The target is the bacterial co-chaperonin GroES.

Target sequence: MRIRPMYDRVVVRRLPVETKTSGGIVIPDKSAGKSTRGEVLAVGPGKLLDDGTTATLAVKTGDQVLFGEYAGTEISLDGDKVLIIKEQDILAVVEEDVEQEKAA

Starting nanobody: QVQLQESGGGLVQPGGSLRLSCAASGLISDLHDMSWYRQAPGKERELVATTYSLGGLTQYADSVKGRFTISRDNAKNTVSLQMNSLKPEDTAVYYCNLLELAEAYFGQYWGQGTQVTVSS

Computed backbone of the complex, before any changes:
Amino acid sequence: MRIRPMYDRVVVRRLPVETKTSGGIVIPDKSAGKSTRGEVLAVGPGKLLDDGTTATLAVKTGDQVLFGEYAGTEISLDGDKVLIIKEQDILAVVEEDVEQEKAA
Amino acid sequence: QVQLQESGGGLVQPGGSLRLSCAASGLISDLHDMSWYRQAPGKERELVATTYSLGGLTQYADSVKGRFTISRDNAKNTVSLQMNSLKPEDTAVYYCNLLELAEAYFGQYWGQGTQVTVSS
């Protein structure tokens, strides 16, 4: 099965609420609610603007993104669940603090 | 297209161990998530464990945490599920799942399933 998001929609798979800790305190799942982090599975072709042009999306496949607990629409695909969310409802892209500061 | 082949199912006594393996062939993208799901008779298919393409992140169902371990070998496009301390309620058909991440769409693929039976 293949899912192709339309316009400015992004398909996201929720990441676990509890991740590997590097010496931090782990908060139990029951206290955190639904995860507000996700992996971008696919991106739409872009937002259709009033002048008929298309603005490409700022997120890309493979990005880790942050969003609100109630953002988007959850869809079940044979027991696998994905979130379809408009780009404007994505709050941030998560980047590793060491991987982008390298000079050649 | 991507094809998935599971192996390692069988009959085991309570408290025993099994190791499931799933090999993916025909995979085009390096970005993919691999998961194990299971389905008991009369029940919906449920997630058991996932290994994400992101940084070695993993997820487990609460019912299997501490007993099951998912691992992947990216060079062979293989995911394994080490199942320890097996219980009768772990009896199910276990399915390998792969999500292939592409730019304009994502693909979902399933294996044929392998039976795991935990009985004395």

All structures and binding effects here are computed, and would need confirming by experiment.

We begin with p.Leu54Asn, which is predicted to bind more weakly than the starting nanobody. The CDR2 leucine rests against the target's Leu15, Glu39 and Gln64, whereas asparagine finds no lasting partner. This spot probably prefers a nonpolar side chain.

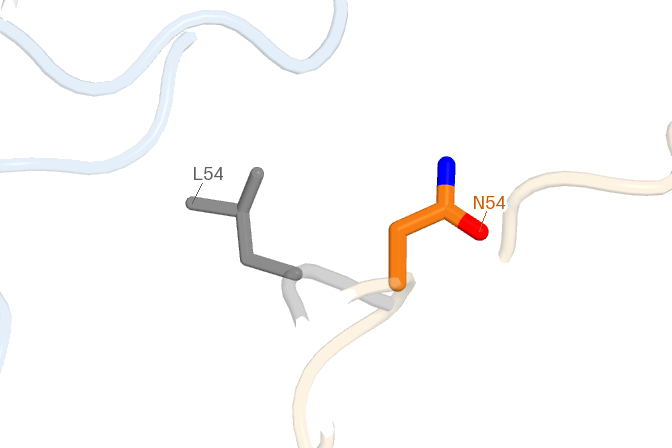
Here is p.Leu54Asn, with the old binder overlaid on the new pose, the old side chain gray and the new orange; target residues, otherwise blue, are too distant to appear. Each close-up shows one of several predicted models, with close polar atoms joined by dashes; the text follows the consensus of the predictions, so the two can differ.

Next, p.Leu31Tyr + p.Thr50Tyr + p.Leu99Asn is expected to be a far weaker binder. Originally, Leu31 in CDR1 grazes target Thr61 and Gly62, Thr50 in CDR2 hydrogen-bonds to target Arg13, and Leu99 in CDR3 leans on that arginine. The variant cannot be placed reliably, so disruption around Arg13 is only a guess.

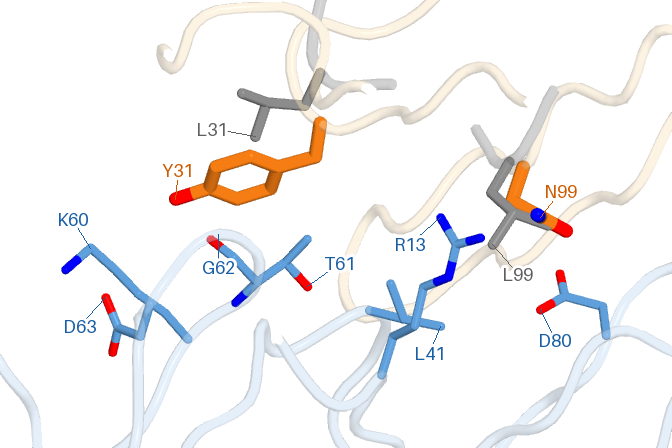
Overlaid on the earlier pose, p.Leu31Tyr and p.Leu99Asn appear near target Arg13, Thr61 and Gly62.

In CDR3, p.Ala102Val is predicted to impair binding. The alanine's backbone hydrogen bond to target Thr61 disappears, and valine only brushes the surface, although binder Leu31 now settles against Thr61. Branching may keep the loop from seating closely.

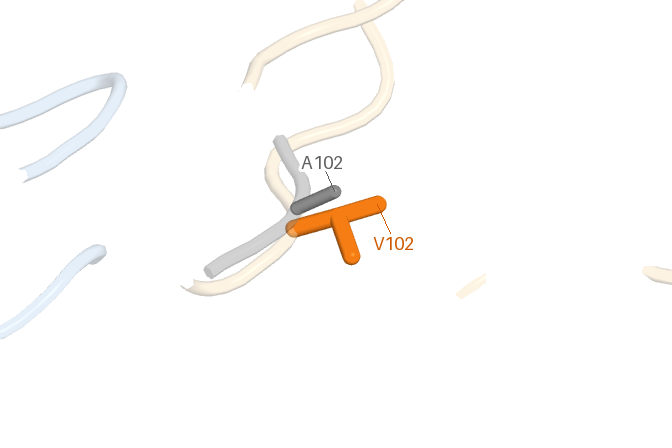
This is p.Ala102Val, with no target residue near enough to draw.

The design p.Asp33Pro + p.Thr50Val + p.Tyr52Arg underperforms badly in silico. All the original residues engage target Arg13: Asp33 in CDR1 by a salt bridge, Thr50 by a hydrogen bond, and Tyr52 in CDR2 by packing. No dependable pose emerges, but removing an acid and adding a positive charge beside an arginine is plausibly unfavorable.

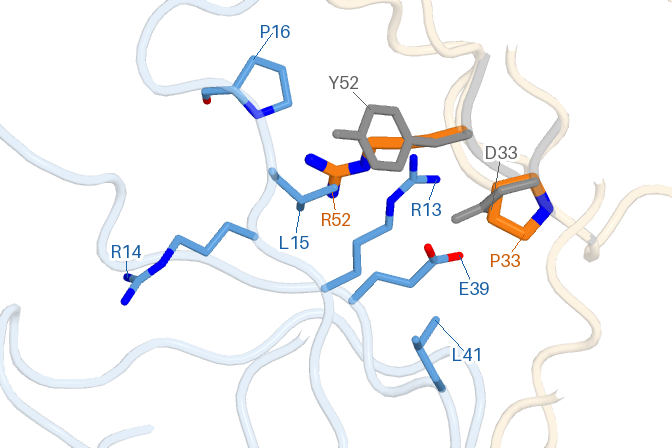
On the earlier pose, p.Tyr52Arg and p.Asp33Pro are shown with target Arg13 through Pro16 and Glu39.

With p.Ala104Tyr, the nanobody is predicted to bind more tightly. Alanine at this CDR3 position hardly reaches the target, while tyrosine lies against its Val43, Gly44 and Pro45. Glycine and proline offer a good resting place for a flat ring, which likely explains the gain. This becomes the running best.

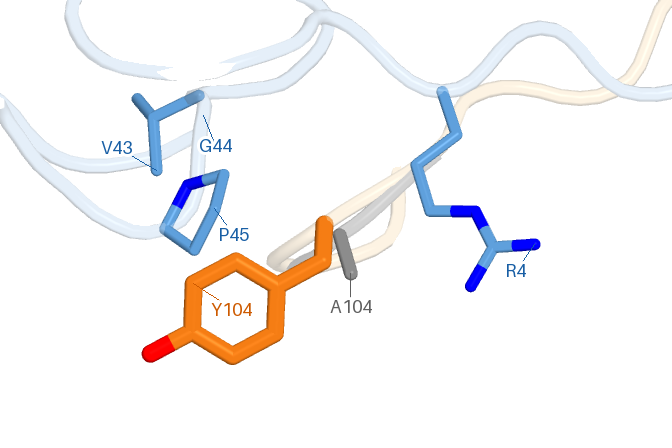
We see p.Ala104Tyr beside target Arg4, Val43, Gly44 and Pro45.

On that background, p.Asp33Arg + p.Tyr52Trp + p.Phe106Tyr is predicted to impair binding severely. It reverses the charge facing target Arg13, enlarges the ring beside it, and adds a hydroxyl where CDR3's Phe106 meets the target's hydrophobic Ile3, Val11, Leu41, Ala42 and Leu77. Any of these could hurt, and we have no trustworthy pose to consult.

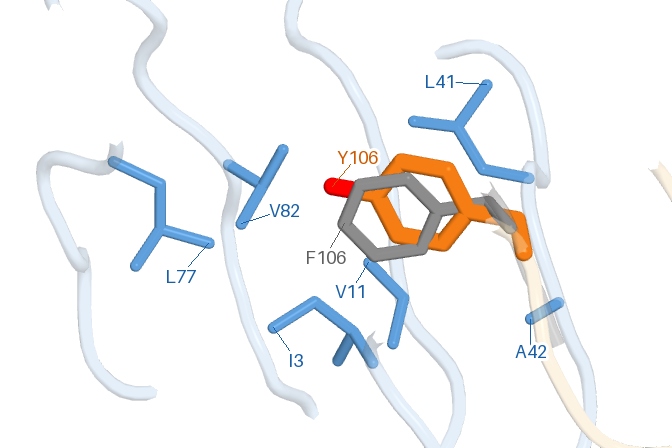
Target Ile3, Val11, Leu41 and Leu77 surround p.Phe106Tyr.

Now take p.Leu57Gly + p.Ala102Gly + p.Tyr104Trp, expected to be a much weaker binder than the running best. It removes the CDR2 leucine touching target Leu15 and puts a larger ring by target Pro45. The glycines might also loosen their loops, but the bound arrangement is uncertain and the cause stays open.

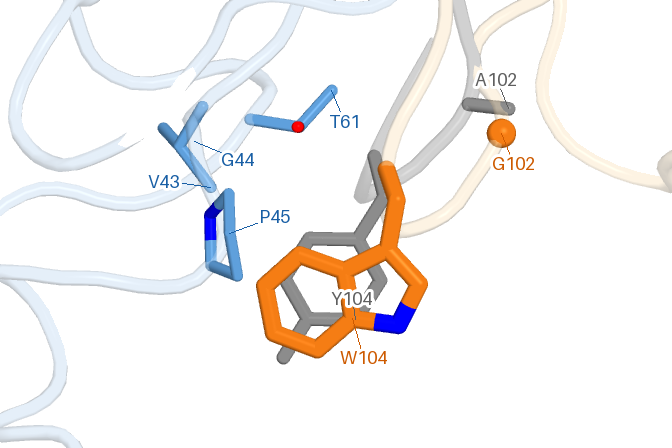
Here p.Tyr104Trp and p.Ala102Gly appear with target Val43, Gly44, Pro45 and Thr61.

The combination p.Leu54Phe + p.Gln59Thr + p.Tyr105Ala is predicted to bind far more weakly. In CDR2, Thr59 still meets target Pro16, but Phe54 misses target Gln64. In CDR3, Ala105 keeps target Arg4 and loses Arg2. Binder Thr50 and Tyr52 also lose hydrogen bonds, and framework Tyr37 stops packing against target Asp80, suggesting a wider disturbance.

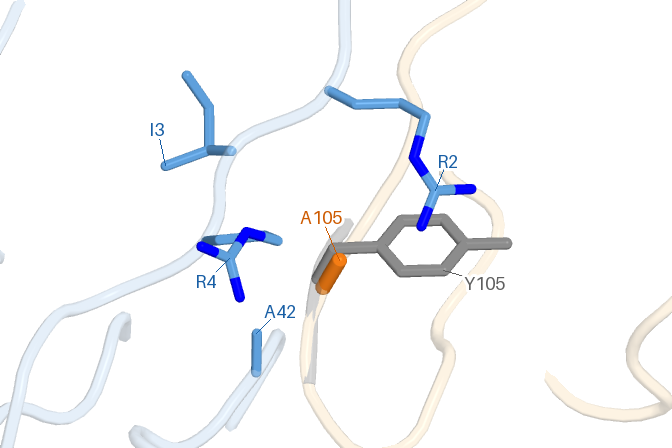
This view shows p.Tyr105Ala with target Arg2, Ile3, Arg4 and Ala42.

Within CDR3, p.Tyr105Ser + p.Phe106Val + p.Gln108Ser outperforms the running best in silico. Ser105 stays against target Arg2 and Arg4 and adds a hydrogen bond to Arg2. Val106 keeps phenylalanine's hydrophobic partners and its backbone pairing with target Ile3. Ser108 preserves hydrogen bonds to target Met1, Leu77 and Asp80, while its packing shifts from Met1 to Leu77.

Nearby, binder Glu100 gains a salt bridge to target Arg2, and binder Asn97 and Leu99 reach target Asp80, although binder Tyr37, Tyr52 and Trp110 give up some contact. Smaller side chains may let the loop settle better, but we cannot credit any one substitution. All three carry forward.

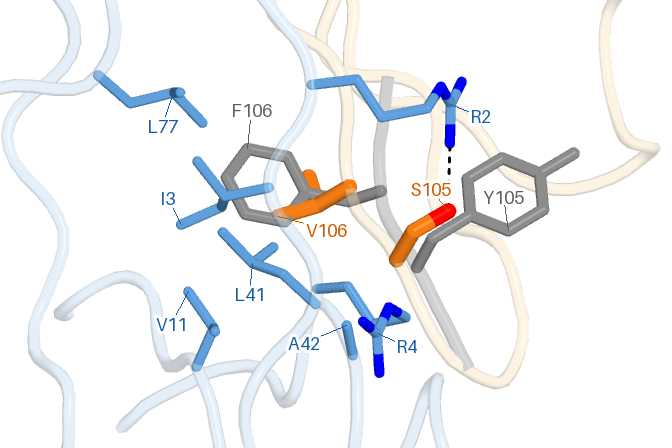
Shown are p.Phe106Val and p.Tyr105Ser among target Arg2, Ile3, Arg4, Val11, Leu41 and Leu77.

Adding p.Gly107Ile is predicted to impair binding. This CDR3 glycine skims target Met1 and Arg2. Isoleucine presses against Arg2, but binder Glu100 loses its salt bridge, and binder Asn97 and Leu99 let go of target Asp80. The extra bulk seems to displace more useful interactions.

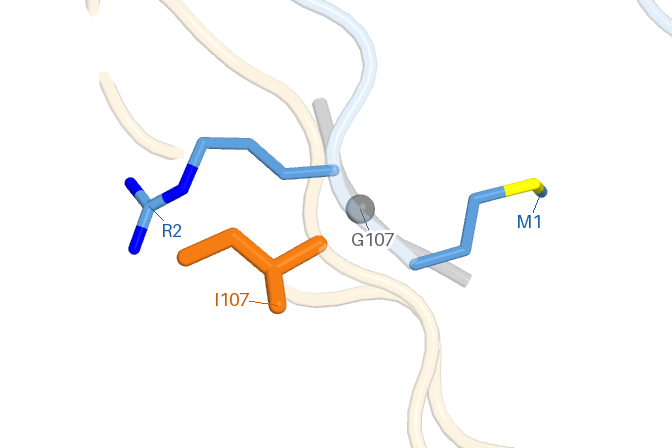
Target Met1 and Arg2 are drawn beside p.Gly107Ile.

One position earlier, p.Val106Ile is expected to be a far weaker binder. Isoleucine retains the same hydrophobic partners and the backbone bond to target Ile3, so the contacts do not explain this. Nor does size alone, since the larger phenylalanine fits here in earlier designs.

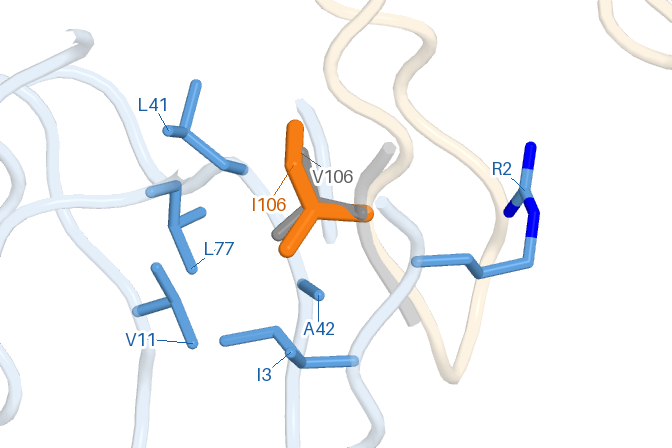
Here p.Val106Ile sits among target Ile3, Val11, Leu41, Ala42 and Leu77.

What about p.Tyr52His + p.Leu54Tyr + p.Tyr109Gly? It underperforms by a wide margin in silico. His52 trades packing against target Arg13, Leu15 and Pro16 for a hydrogen bond to target Glu39. Tyr54 leaves leucine's partners for target Gly62, and CDR3's Gly109 loses tyrosine's hydrogen bond to target Arg2. Binder Ser53 and Leu101 also disengage from Glu39. Uncovering the Leu15 patch probably contributes.

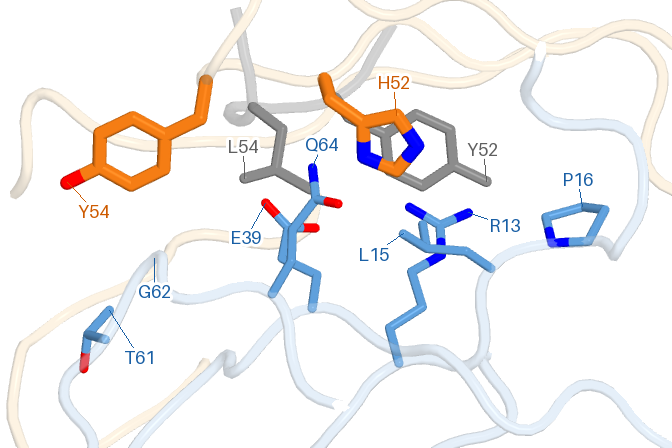
We see p.Leu54Tyr and p.Tyr52His with target Arg13, Leu15, Pro16, Glu39 and Gly62.

The design p.Ser53Asp + p.Ala102Gly + p.Tyr104Asn is predicted to bind more weakly. In CDR2, serine's hydrogen bond to target Glu39 gives way to one acid facing another. Gly102 keeps the backbone bond to target Thr61, while Asn104 exchanges ring packing for a hydrogen bond to target Val43's backbone. Repulsion and lost packing are both plausible causes.

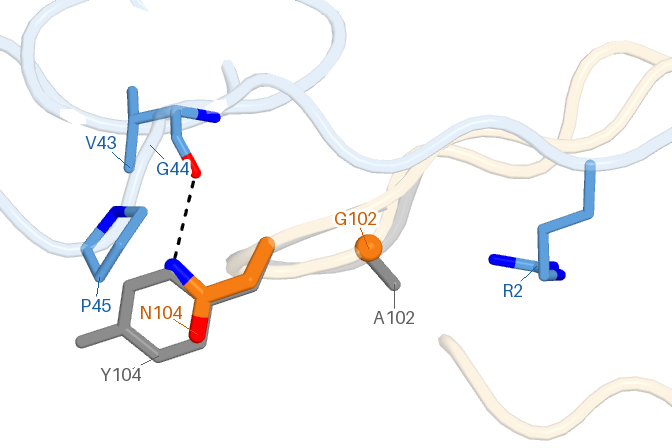
Target Arg2, Val43, Gly44 and Pro45 accompany p.Tyr104Asn and p.Ala102Gly.

Then comes p.Gln59Lys + p.Leu99Gly + p.Tyr109Phe, predicted to impair binding greatly. In the running best, Gln59 touches target Pro16, Leu99 lies against target Arg13 and Asp80, and Tyr109 hydrogen-bonds to target Arg2. Glycine could leave a cavity and phenylalanine lacks the hydroxyl, but no reliable complex is available to check either idea.

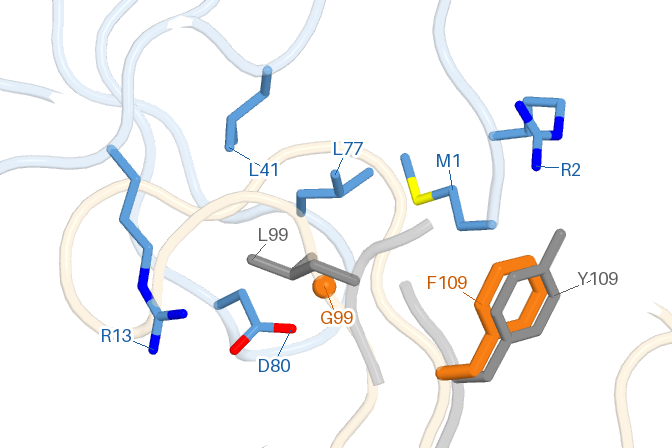
Placed on the earlier pose, p.Leu99Gly and p.Tyr109Phe appear with target Arg2, Arg13 and Asp80.

With p.Ser53Tyr, predicted binding is essentially unchanged. Tyrosine only grazes target Glu39 and Gly62, the serine's hydrogen bond goes, and binder Leu101 leaves Glu39. That bond therefore looks dispensable. The running best keeps serine.

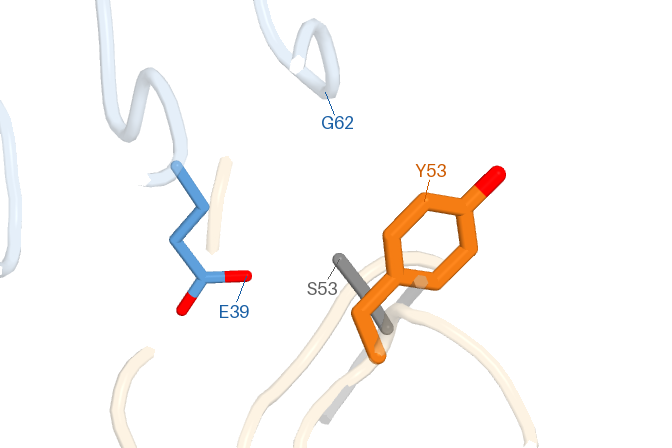
This is p.Ser53Tyr near target Glu39 and Gly62.

The substitution p.Tyr104Phe performs about equally in silico. Phenylalanine covers the same target Val43, Gly44 and Pro45, suggesting that the ring matters more than the hydroxyl. Tyrosine stays.

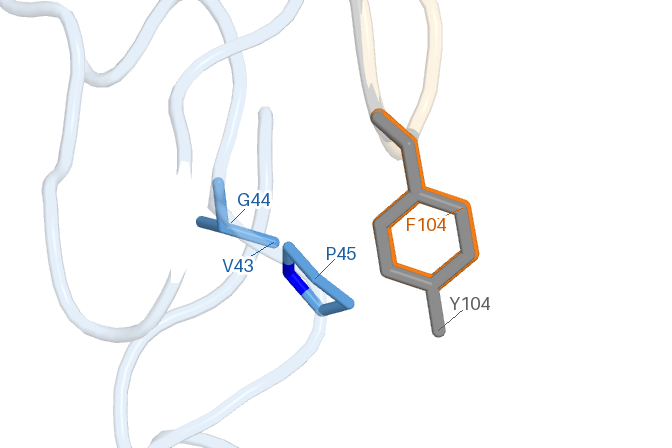
Here p.Tyr104Phe faces target Val43, Gly44 and Pro45.

In CDR1, p.Asp33Asn is expected to bind about as well as the running best. It gives up the salt bridge to target Arg13, but replaces a like-charge encounter with target Glu39 by a hydrogen bond. Binder Tyr52 and Leu54 also gain hydrogen bonds, to target Arg14 and Glu39 respectively. The effects appear to cancel, and aspartate remains.

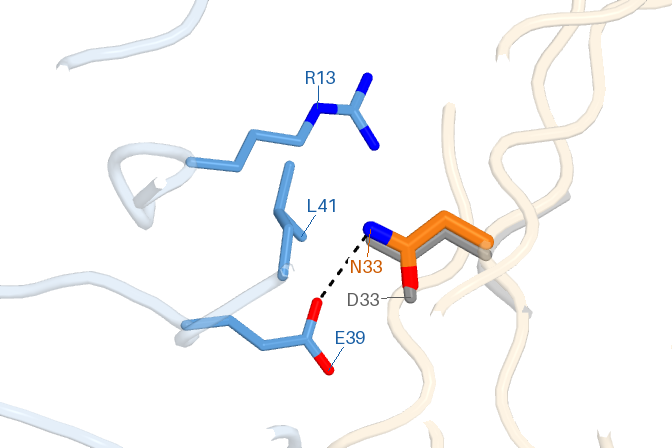
We see p.Asp33Asn with target Arg13, Glu39 and Leu41.

The best design overall is thus p.Ala104Tyr + p.Tyr105Ser + p.Phe106Val + p.Gln108Ser, predicted to bind far more tightly than the start, with a confidently modelled interface.

Final sequence: QVQLQESGGGLVQPGGSLRLSCAASGLISDLHDMSWYRQAPGKERELVATTYSLGGLTQYADSVKGRFTISRDNAKNTVSLQMNSLKPEDTAVYYCNLLELAEYSVGSYWGQGTQVTVSS

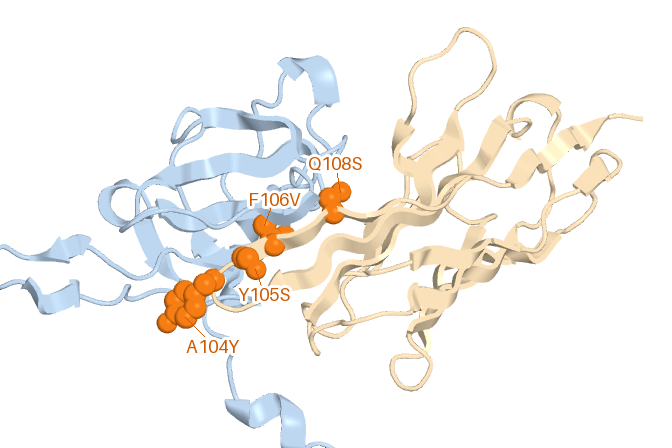
The whole final complex shows GroES in pale blue, the nanobody in pale orange and the substituted side chains as orange spheres.

So what does GroES want from a binder? The predictions favor a CDR3 whose backbone bonds to target Met1, Ile3, Val43 and Thr61. On that loop, they favor tyrosine or phenylalanine at 104, alanine at 102 and glycine at 107. They also favor, as a set, valine at 106 on the hydrophobic patch and serines at 105 and 108, with binder Glu100 reaching target Arg2. Around target Arg13 and Leu15, they support keeping binder Leu54 and, less directly, Tyr52 and Leu99. Binder positions 33 and 53 tolerate asparagine and tyrosine respectively.

The predictions argue against branched side chains at 102 and 107, isoleucine at 106 and asparagine at 54. Placing like charges beside target Arg13 or Glu39 and replacing packing residues with glycine also look risky, though that evidence comes only from combined substitutions.